The target is a cysteine methyltransferase from an Acidobacteriota bacterium.

Target sequence: MDSAIIRNEIYRIVRKIPRGSVLSYGDIGRIVGTGPRQVAAAMRACPAGLPWHRVVGAGGTIRTPGEYAWIQRERLIAEGIRFRGRGFSYDLYRWKTGKYPH

Starting nanobody, numbered sequentially along the chain: QVQLVESGGGLVQAGDSLRLSCAASGLTFSRYSMGWFRQAPGREREFVASIRTNGETYYGTDSVKGRFAISRDNAKNTMYLQMNSLKPEDTAVYYCAAYKPPYSESDLIYWGQGTQVTVSS

The two are predicted to dock like this:
Amino acid sequence: MDSAIIRNEIYRIVRKIPRGSVLSYGDIGRIVGTGPRQVAAAMRACPAGLPWHRVVGAGGTIRTPGEYAWIQRERLIAEGIRFRGRGFSYDLYRWKTGKYPH
Amino acid sequence: QVQLVESGGGLVQAGDSLRLSCAASGLTFSRYSMGWFRQAPGREREFVASIRTNGETYYGTDSVKGRFAISRDNAKNTMYLQMNSLKPEDTAVYYCAAYKPPYSESDLIYWGQGTQVTVSS
């Protein structure tokens, strides 16, 4: 599959993640038919304006480096996600995409 | 114009303590999350600690959490980093940063000029 097609599908899903919800790199990968590392690579090249901060590591972890980890944490807290130490309960905030077929 | 000015850096011995200060002007300090970053030569800038408007703190690594303490004094528009049990690997330029949590189209972080901390063995 063309990497640009996969990348565009990843961005289409990310754009739709609602405020206060998240998806993991692994869950996005399962939706588009790729692995979490390929999703992470696409997110490193993420276009401006996408809610990149709503894409998280397995189990509700922040995987972004440096100041982006700080920004991501702050944005998620502002959207109502409650952190416990370095992470949060992924299942509590995971977007249930099967409910929105469009 | 927003300015963040770090002070309190210097040359110390391993095991010593040091307190960094960051004086802020040109912003409503109480509305900003504040943070410390550091950069050693040839390395990428790394997150050290942050303190939110409500006083919640967060530390970048467990080794820093046990030795460093971040605080803020909103009346003085100043943030602090108390650094205890300093090690040579703590040698870096330490930067103050300010970030107002979001709903902006851009994530604007204001940066200070940095203060050098050198820990000799």
């Amino acid at each position: 599959m063309d990497s640009a097609i996969i990348r565009n599908e990843i961005y289409r899903i990310v754009r739709k993640i609602p405020r206060g919800s998240v998806l993991s790199y692994g869950d996005i990968g399962r939706i588009v038919g790729t692995g979490p590392r390929q999703v992470a690579a696409a997110m490193r090249a993420c276009p401006a304006g996408l809610p990149w901060h709503r894409v998280v590591g397995a189990g509700g972890t922040i995987r972004t480096p440096g100041e982006y980890a700080w920004i991501q944490r702050e944005r998620l807290i502002a959207e109502g996600i409650r952190f416990r130490g370095r992470g949060f309960s992924y299942d509590l905030y995971r977007w249930k995409t099967g409910k929105y077929p469009h | 114009q927003v300015q963040l000015v770090e002070s309190g850096g210097g040359l110390v011995q391993a095991g010593d303590s040091l307190r960094l200060s960051c004086a802020a002007s040109g912003l409503t300090f109480s509305r900003y999350s504040m943070g410390w970053f550091r950069q050693a030569p040839g390395r990428e800038r790394e997150f050290v600690a942050s303190i939110r408007t409500n006083g919640e703190t967060y530390y970048g690594t467990d080794s820093v959490k046990g030795r460093f303490a971040i605080s803020r004094d909103n009346a003085k528009n100043t943030m602090y980093l108390q650094m205890n049990s300093l090690k040579p690997e703590d040698t870096a330029v330490y930067y103050c940063a300010a970030y107002k949590p979001p709903y902006s189209e851009s994530d604007l972080i204001y940066w200070g000029q940095g203060t050098q901390v050198t820990v000799s063995s």

All structures and binding effects described here are computed, not measured.

## Variant 1: Tyr58

Replacing binder Tyr58, in CDR2, with Phe is strongly disfavored by the calculation. The tyrosine lies against target Arg73 and Arg86, whereas the variant cannot be placed reliably on the target. Only the hydroxyl is removed, which suggests that a polar oxygen matters beside these arginines.

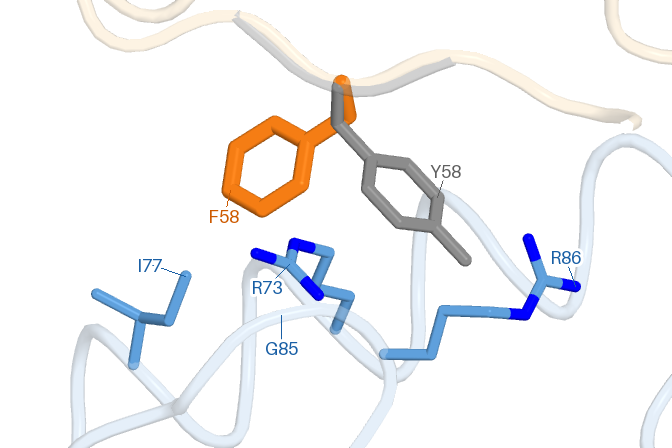
Tyr58 to Phe, overlaid on the earlier pose, with the old side chain gray, the new one orange and target Arg73, Ile77, Gly85 and Arg86 blue. Dashes in these pictures mark polar contacts in a single prediction; only those that persist from model to model count as bonds in the text.

## Variant 2: Tyr58 and Asp107

With Tyr58 to Gln and, in CDR3, Asp107 to Gln, predicted binding is reduced. Asp107 normally touches target Ile71 and forms a salt bridge with target Arg75. The glutamines supply neither that charge nor the ring at 58, and the modelled complex becomes uncertain. Either loss could be responsible.

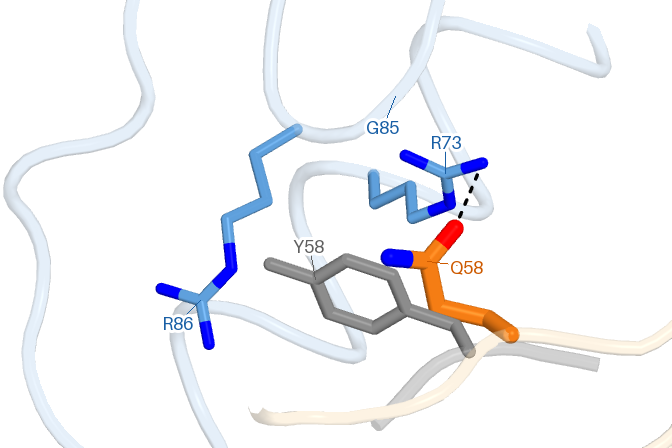
Tyr58 to Gln beside target Arg73, Gly85 and Arg86.

## Variant 3: Tyr103 and Glu105

The CDR3 pair Tyr103 to Lys and Glu105 to Asp is predicted to be beneficial. Position 103 gives up its hydrogen bond to target Arg19, while Asp105 meets target Gly49, where the glutamate had no stable partner. Binder Pro101 gains contact with target Arg75 and Ala78, and binder Asp107 settles against that same arginine. The loop may therefore sit better as a whole. Both replacements enter the working design.

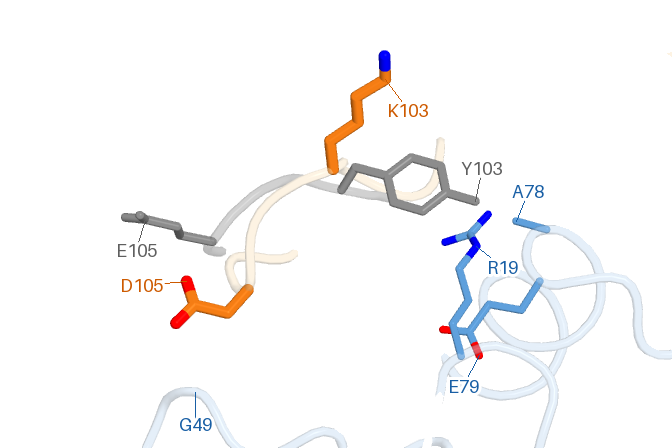
Tyr103 to Lys and Glu105 to Asp, with target Arg19, Gly49, Ala78 and Glu79.

## Variant 4: Tyr58

Tyr58 to Arg greatly reduces predicted binding. The ring resting against target Arg73 and Arg86 gives way to another positive charge, and no dependable binding mode emerges. Repulsion is a plausible cause.

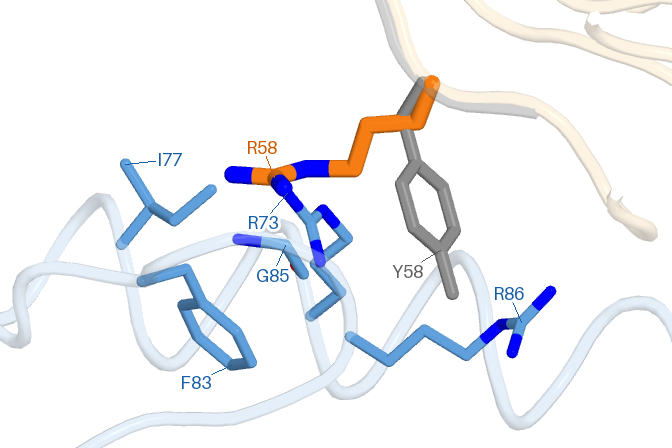
Tyr58 to Arg, overlaid on the earlier pose, near target Arg73, Phe83 and Arg86.

## Variant 5: Ser33 and Tyr99

The calculation strongly disfavors Ser33 to Asp in CDR1 combined with Tyr99 to Leu in CDR3. Ser33 hydrogen bonds to target Glu74, whereas aspartate brings a like charge close to it. Leu99 keeps the tyrosine's contacts with target Trp70 and Glu74 but loses Ile71, and binder Pro101 also disengages. Repulsion and poorer packing may both contribute.

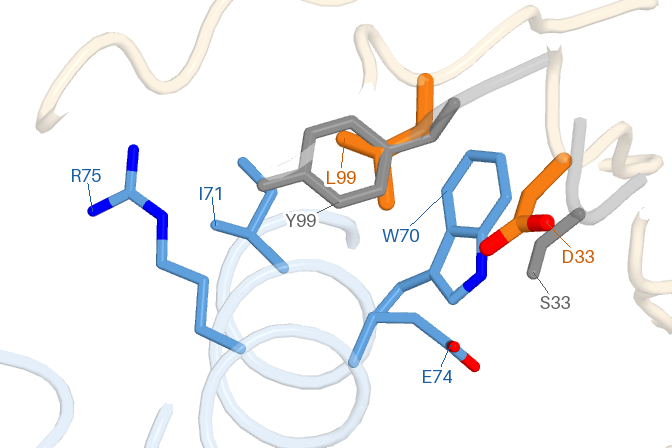
Ser33 to Asp and Tyr99 to Leu, with target Trp70, Ile71, Glu74 and Arg75.

## Variant 6: Ala97

Ala97 to Ile, at the base of CDR3, is predicted to be highly deleterious. The alanine methyl sits against target Trp70, and with isoleucine the binder's placement is unresolved. A branched side chain probably takes up room that the indole needs.

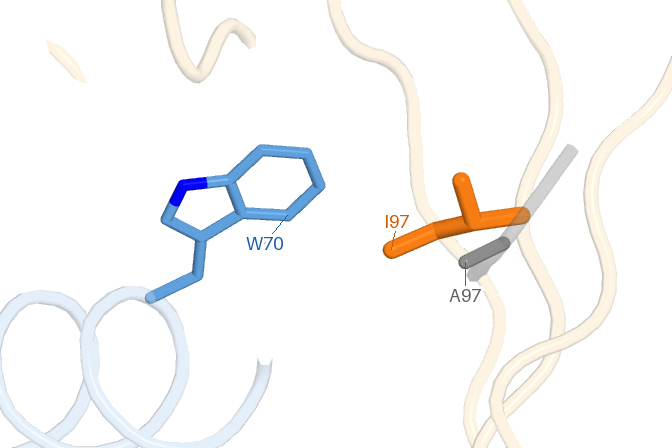
Ala97 to Ile beside target Trp70.

## Variant 7: Met34 and Ile109

Predicted binding is sharply reduced by Met34 to Ile in CDR1 together with Ile109 to Asn in CDR3. Met34 only grazes target Trp70, while Ile109 rests against target Glu67 and Ile71. The variant yields no reliable complex. Loss of nonpolar surface at 109 is a likely factor, although an effect of Ile34 cannot be excluded.

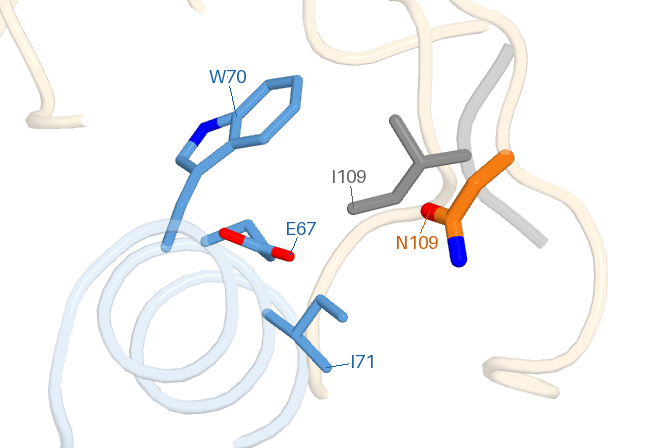
Ile109 to Asn, overlaid on the earlier pose, with target Glu67, Trp70 and Ile71.

## Variant 8: Tyr99

Tyr99 to Phe is strongly disfavored by the calculation. The tyrosine spans target Trp70, Ile71 and Glu74, yet keeping its ring is not enough to give a well-defined complex. The hydroxyl appears important, perhaps because it suits the charged edge of this hydrophobic patch.

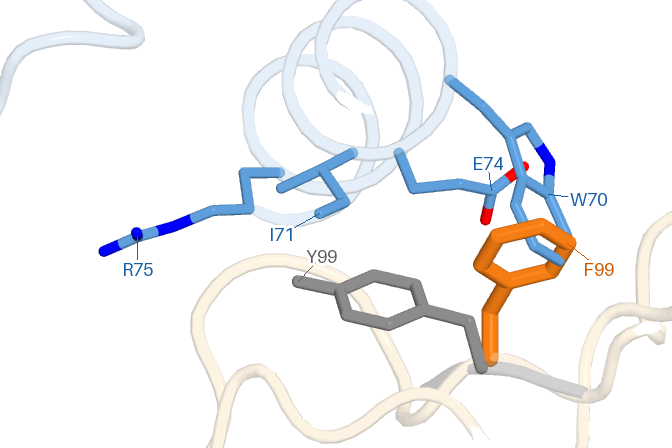
Tyr99 to Phe, overlaid on the earlier pose, with target Trp70, Ile71, Glu74 and Arg75.

## Variant 9: Arg52 and Tyr58

In CDR2, Arg52 to Val with Tyr58 to Glu is predicted to be deleterious. Arg52 forms a salt bridge with target Glu74 and touches target Ile77, whereas valine only brushes target Arg73 and Glu74. Glu58 retains contact with target Arg73 and Arg86 and adds a salt bridge to the former, which apparently does not make up for what is removed.

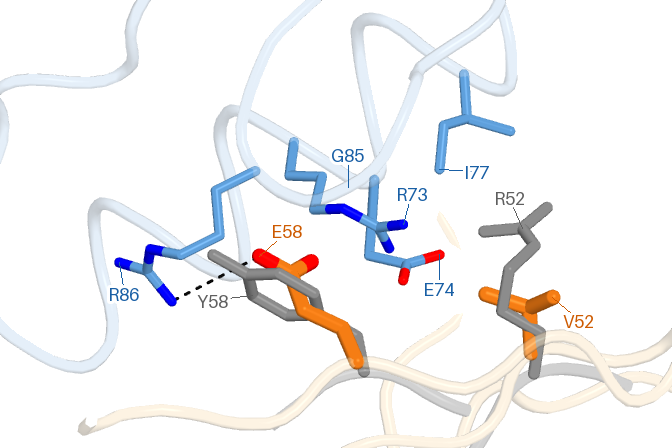
Arg52 to Val and Tyr58 to Glu, with target Arg73, Glu74, Ile77 and Arg86.

## Variant 10: Ala98

With Ala98 to Ile in CDR3, predicted binding is reduced. Both residues make only marginal contact with target Trp70, so their direct contacts do not explain the result. Binder Pro101 separates from target Glu74, Arg75 and Ala78, suggesting an indirect effect on loop shape.

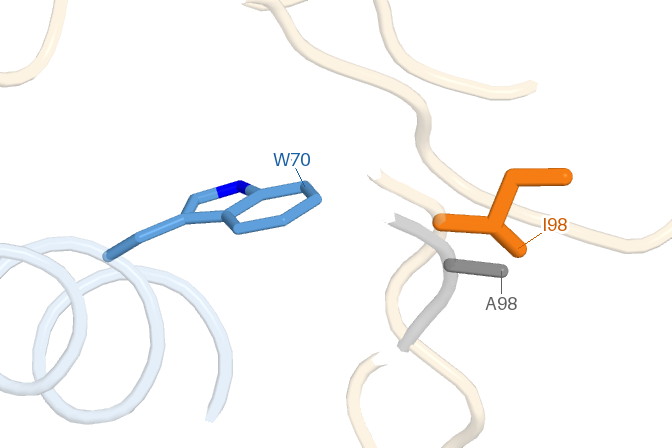
Ala98 to Ile near target Trp70.

## Variant 11: Gly35 and Tyr99

Combining Gly35 to Phe in CDR1 with Tyr99 to Met is predicted to be severely deleterious. Gly35 lies just within reach of target Trp70, so a phenyl ring may crowd the site. Methionine also removes the phenol that covers target Trp70, Ile71 and Glu74. The resulting model is uncertain, and the two effects cannot be separated.

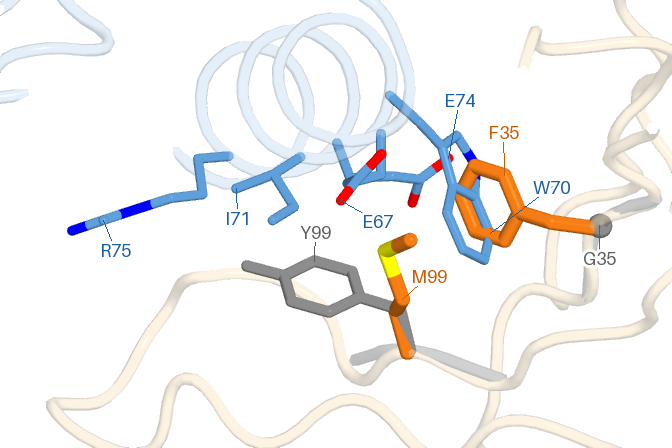
Gly35 to Phe and Tyr99 to Met, overlaid on the earlier pose, with target Glu67, Trp70, Ile71 and Glu74.

## Variant 12: Asp105 and Ile109

The calculation strongly disfavors Asp105 to Tyr paired with Ile109 to Ser. In the working design, Asp105 touches target Gly49 and Ile109 touches target Glu67 and Ile71; the variant has no trustworthy placement. As in variant 7, a polar residue at 109 may weaken packing, though the bulky Tyr105 could also interfere.

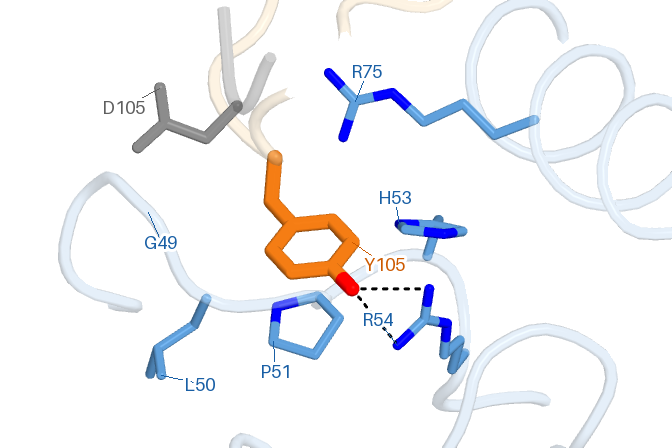
Asp105 to Tyr near target Gly49, Leu50, Pro51 and Arg75.

## Variant 13: Tyr58 and Asp105

Tyr58 to Glu with Asp105 to Leu leaves predicted binding essentially unchanged. Glu58 forms a salt bridge with target Arg73 but loses target Arg86, which instead makes a backbone hydrogen bond with binder Tyr59. Leu105 extends the contact at target Gly49 to Leu50 and Pro51, and adds a backbone hydrogen bond with target Arg75. Gains and losses may cancel, and neither replacement is kept.

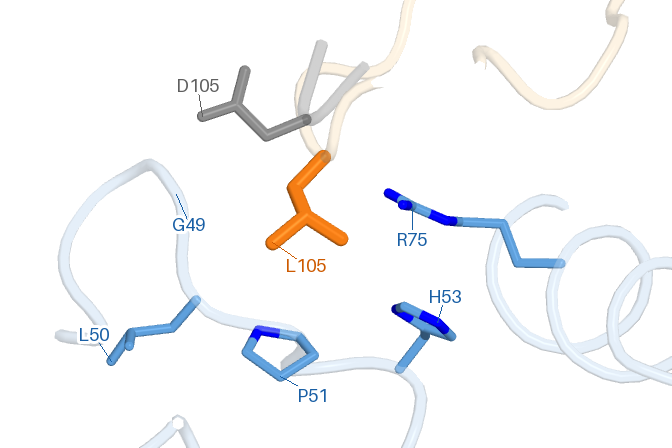
Asp105 to Leu near target Gly49, Leu50, Pro51 and Arg75.

## Variant 14: Thr53 and Pro102

Thr53 to Trp in CDR2, together with Pro102 to Asp in CDR3, is favored by the calculation. Neither position contacts the target consistently before or after. Binder Asp105 leaves target Gly49, and binder Asp107 loses its packing against target Ile71 and Arg75, so the contacts do not account for the gain. Both replacements join the working design.

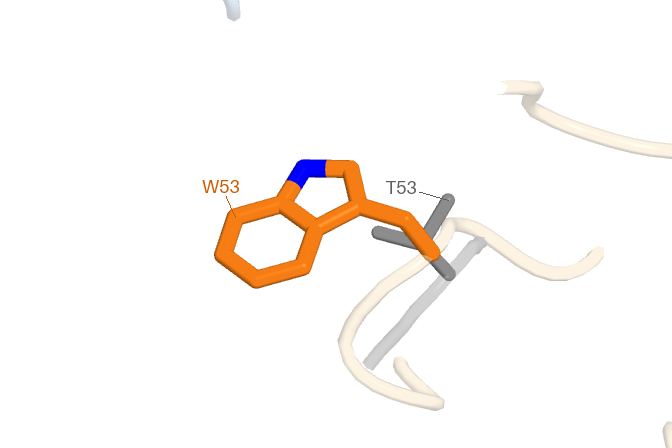
Thr53 to Trp, with no target residue near enough to be drawn.

## Variant 15: Tyr99 and Ile109

Tyr99 to Arg plus Ile109 to Val reduces predicted binding. Arg99 keeps target Trp70 and Glu74 but loses Ile71 and Arg75, while the shorter Val109 keeps target Trp70 and Ile71 but loses Glu67. Binder Pro101 again disengages. New contacts from binder Ser104 to target Arg19, Arg75 and Glu79 seem insufficient to offset the sparser packing along the helix.

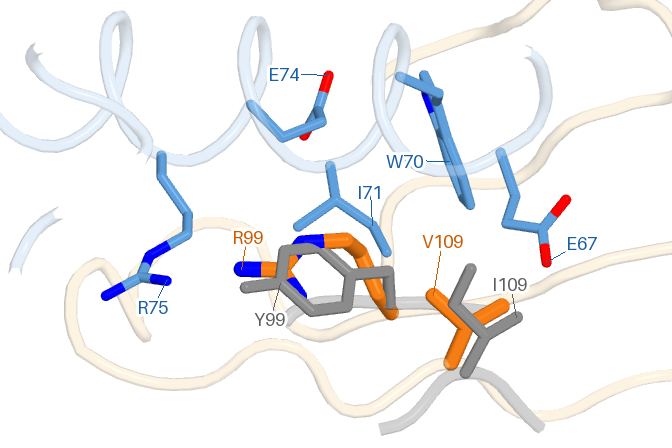
Tyr99 to Arg and Ile109 to Val, with target Glu67, Trp70, Ile71, Glu74 and Arg75.

## Variant 16: Gly35 and Arg52

Gly35 to Leu with Arg52 to Asn is predicted to be highly deleterious. Leucine adds bulk near target Trp70, while asparagine removes the charged side chain that pairs with target Glu74 and reaches target Ile77. No convincing complex results, and this variant alone cannot assign the cause.

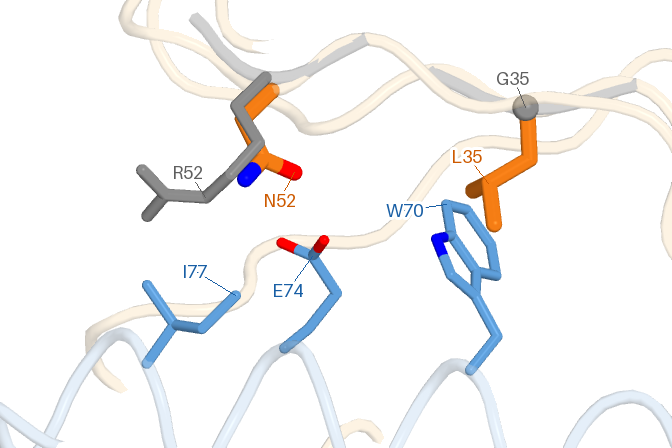
Gly35 to Leu and Arg52 to Asn, overlaid on the earlier pose, with target Trp70, Glu74 and Ile77.

## Variant 17: Arg52

With Arg52 to Asn alone, predicted binding is improved, and the replacement is kept. The salt bridge disappears and Asn52 only skims target Glu74 and Ile77. However, binder Trp53 now lies against target Ile77 and Ala78, and binder Tyr99 gains a hydrogen bond to target Arg75. The shorter side chain may let the neighboring tryptophan reach the helix. This result also points to Leu35 as the liability in variant 16.

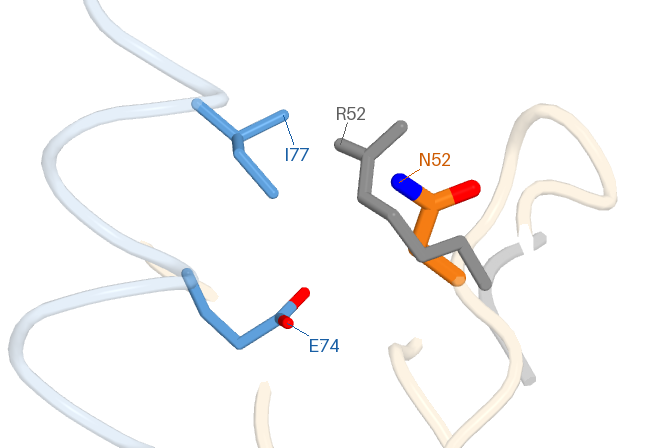
Arg52 to Asn beside target Glu74 and Ile77.

## The resulting design

Variant 17 is the best design overall, with predicted binding greatly improved over the start. It carries Arg52 to Asn, Thr53 to Trp, Pro102 to Asp, Tyr103 to Lys and Glu105 to Asp.

Final sequence: QVQLVESGGGLVQAGDSLRLSCAASGLTFSRYSMGWFRQAPGREREFVASINWNGETYYGTDSVKGRFAISRDNAKNTMYLQMNSLKPEDTAVYYCAAYKPDKSDSDLIYWGQGTQVTVSS

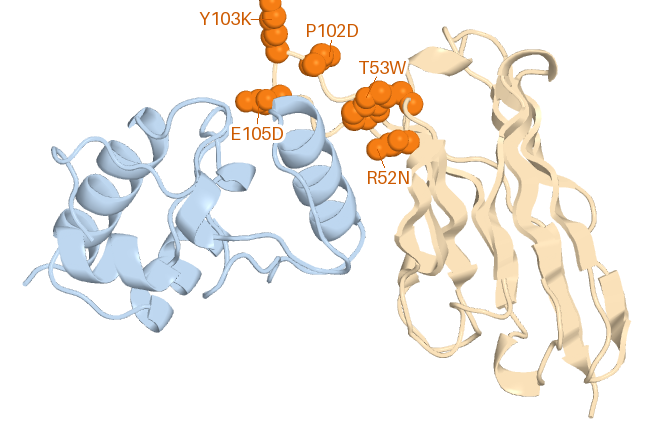
The whole final complex, with the target pale blue, the binder pale orange and side chains that differ from the start as orange spheres.

The predictions favor a binder that surrounds target Trp70 without crowding it. Binder Phe37, Phe47, Ser50, Ala97, Tyr99 and Ile109 line this site, although the first three were never varied. Small residues are preferred at 35, 97 and 98, tyrosine with its hydroxyl at 99, and probably a sizeable nonpolar side chain at 109.

Around this core, the favored models meet target charges with polar partners: binder Ser33 at target Glu74, binder Asp107 at target Arg75, and binder Tyr58 at target Arg73 and Arg86. Further along the helix, binder Pro101 covers target Glu74, Arg75 and Ala78, and binder Trp53 covers target Ile77 and Ala78 when position 52 is asparagine.

The calculation argues against Phe or Arg at binder position 58, Phe at 99 and added bulk near target Trp70. On the weaker evidence of paired replacements, it also disfavors an acid at 33 and a polar residue at 109.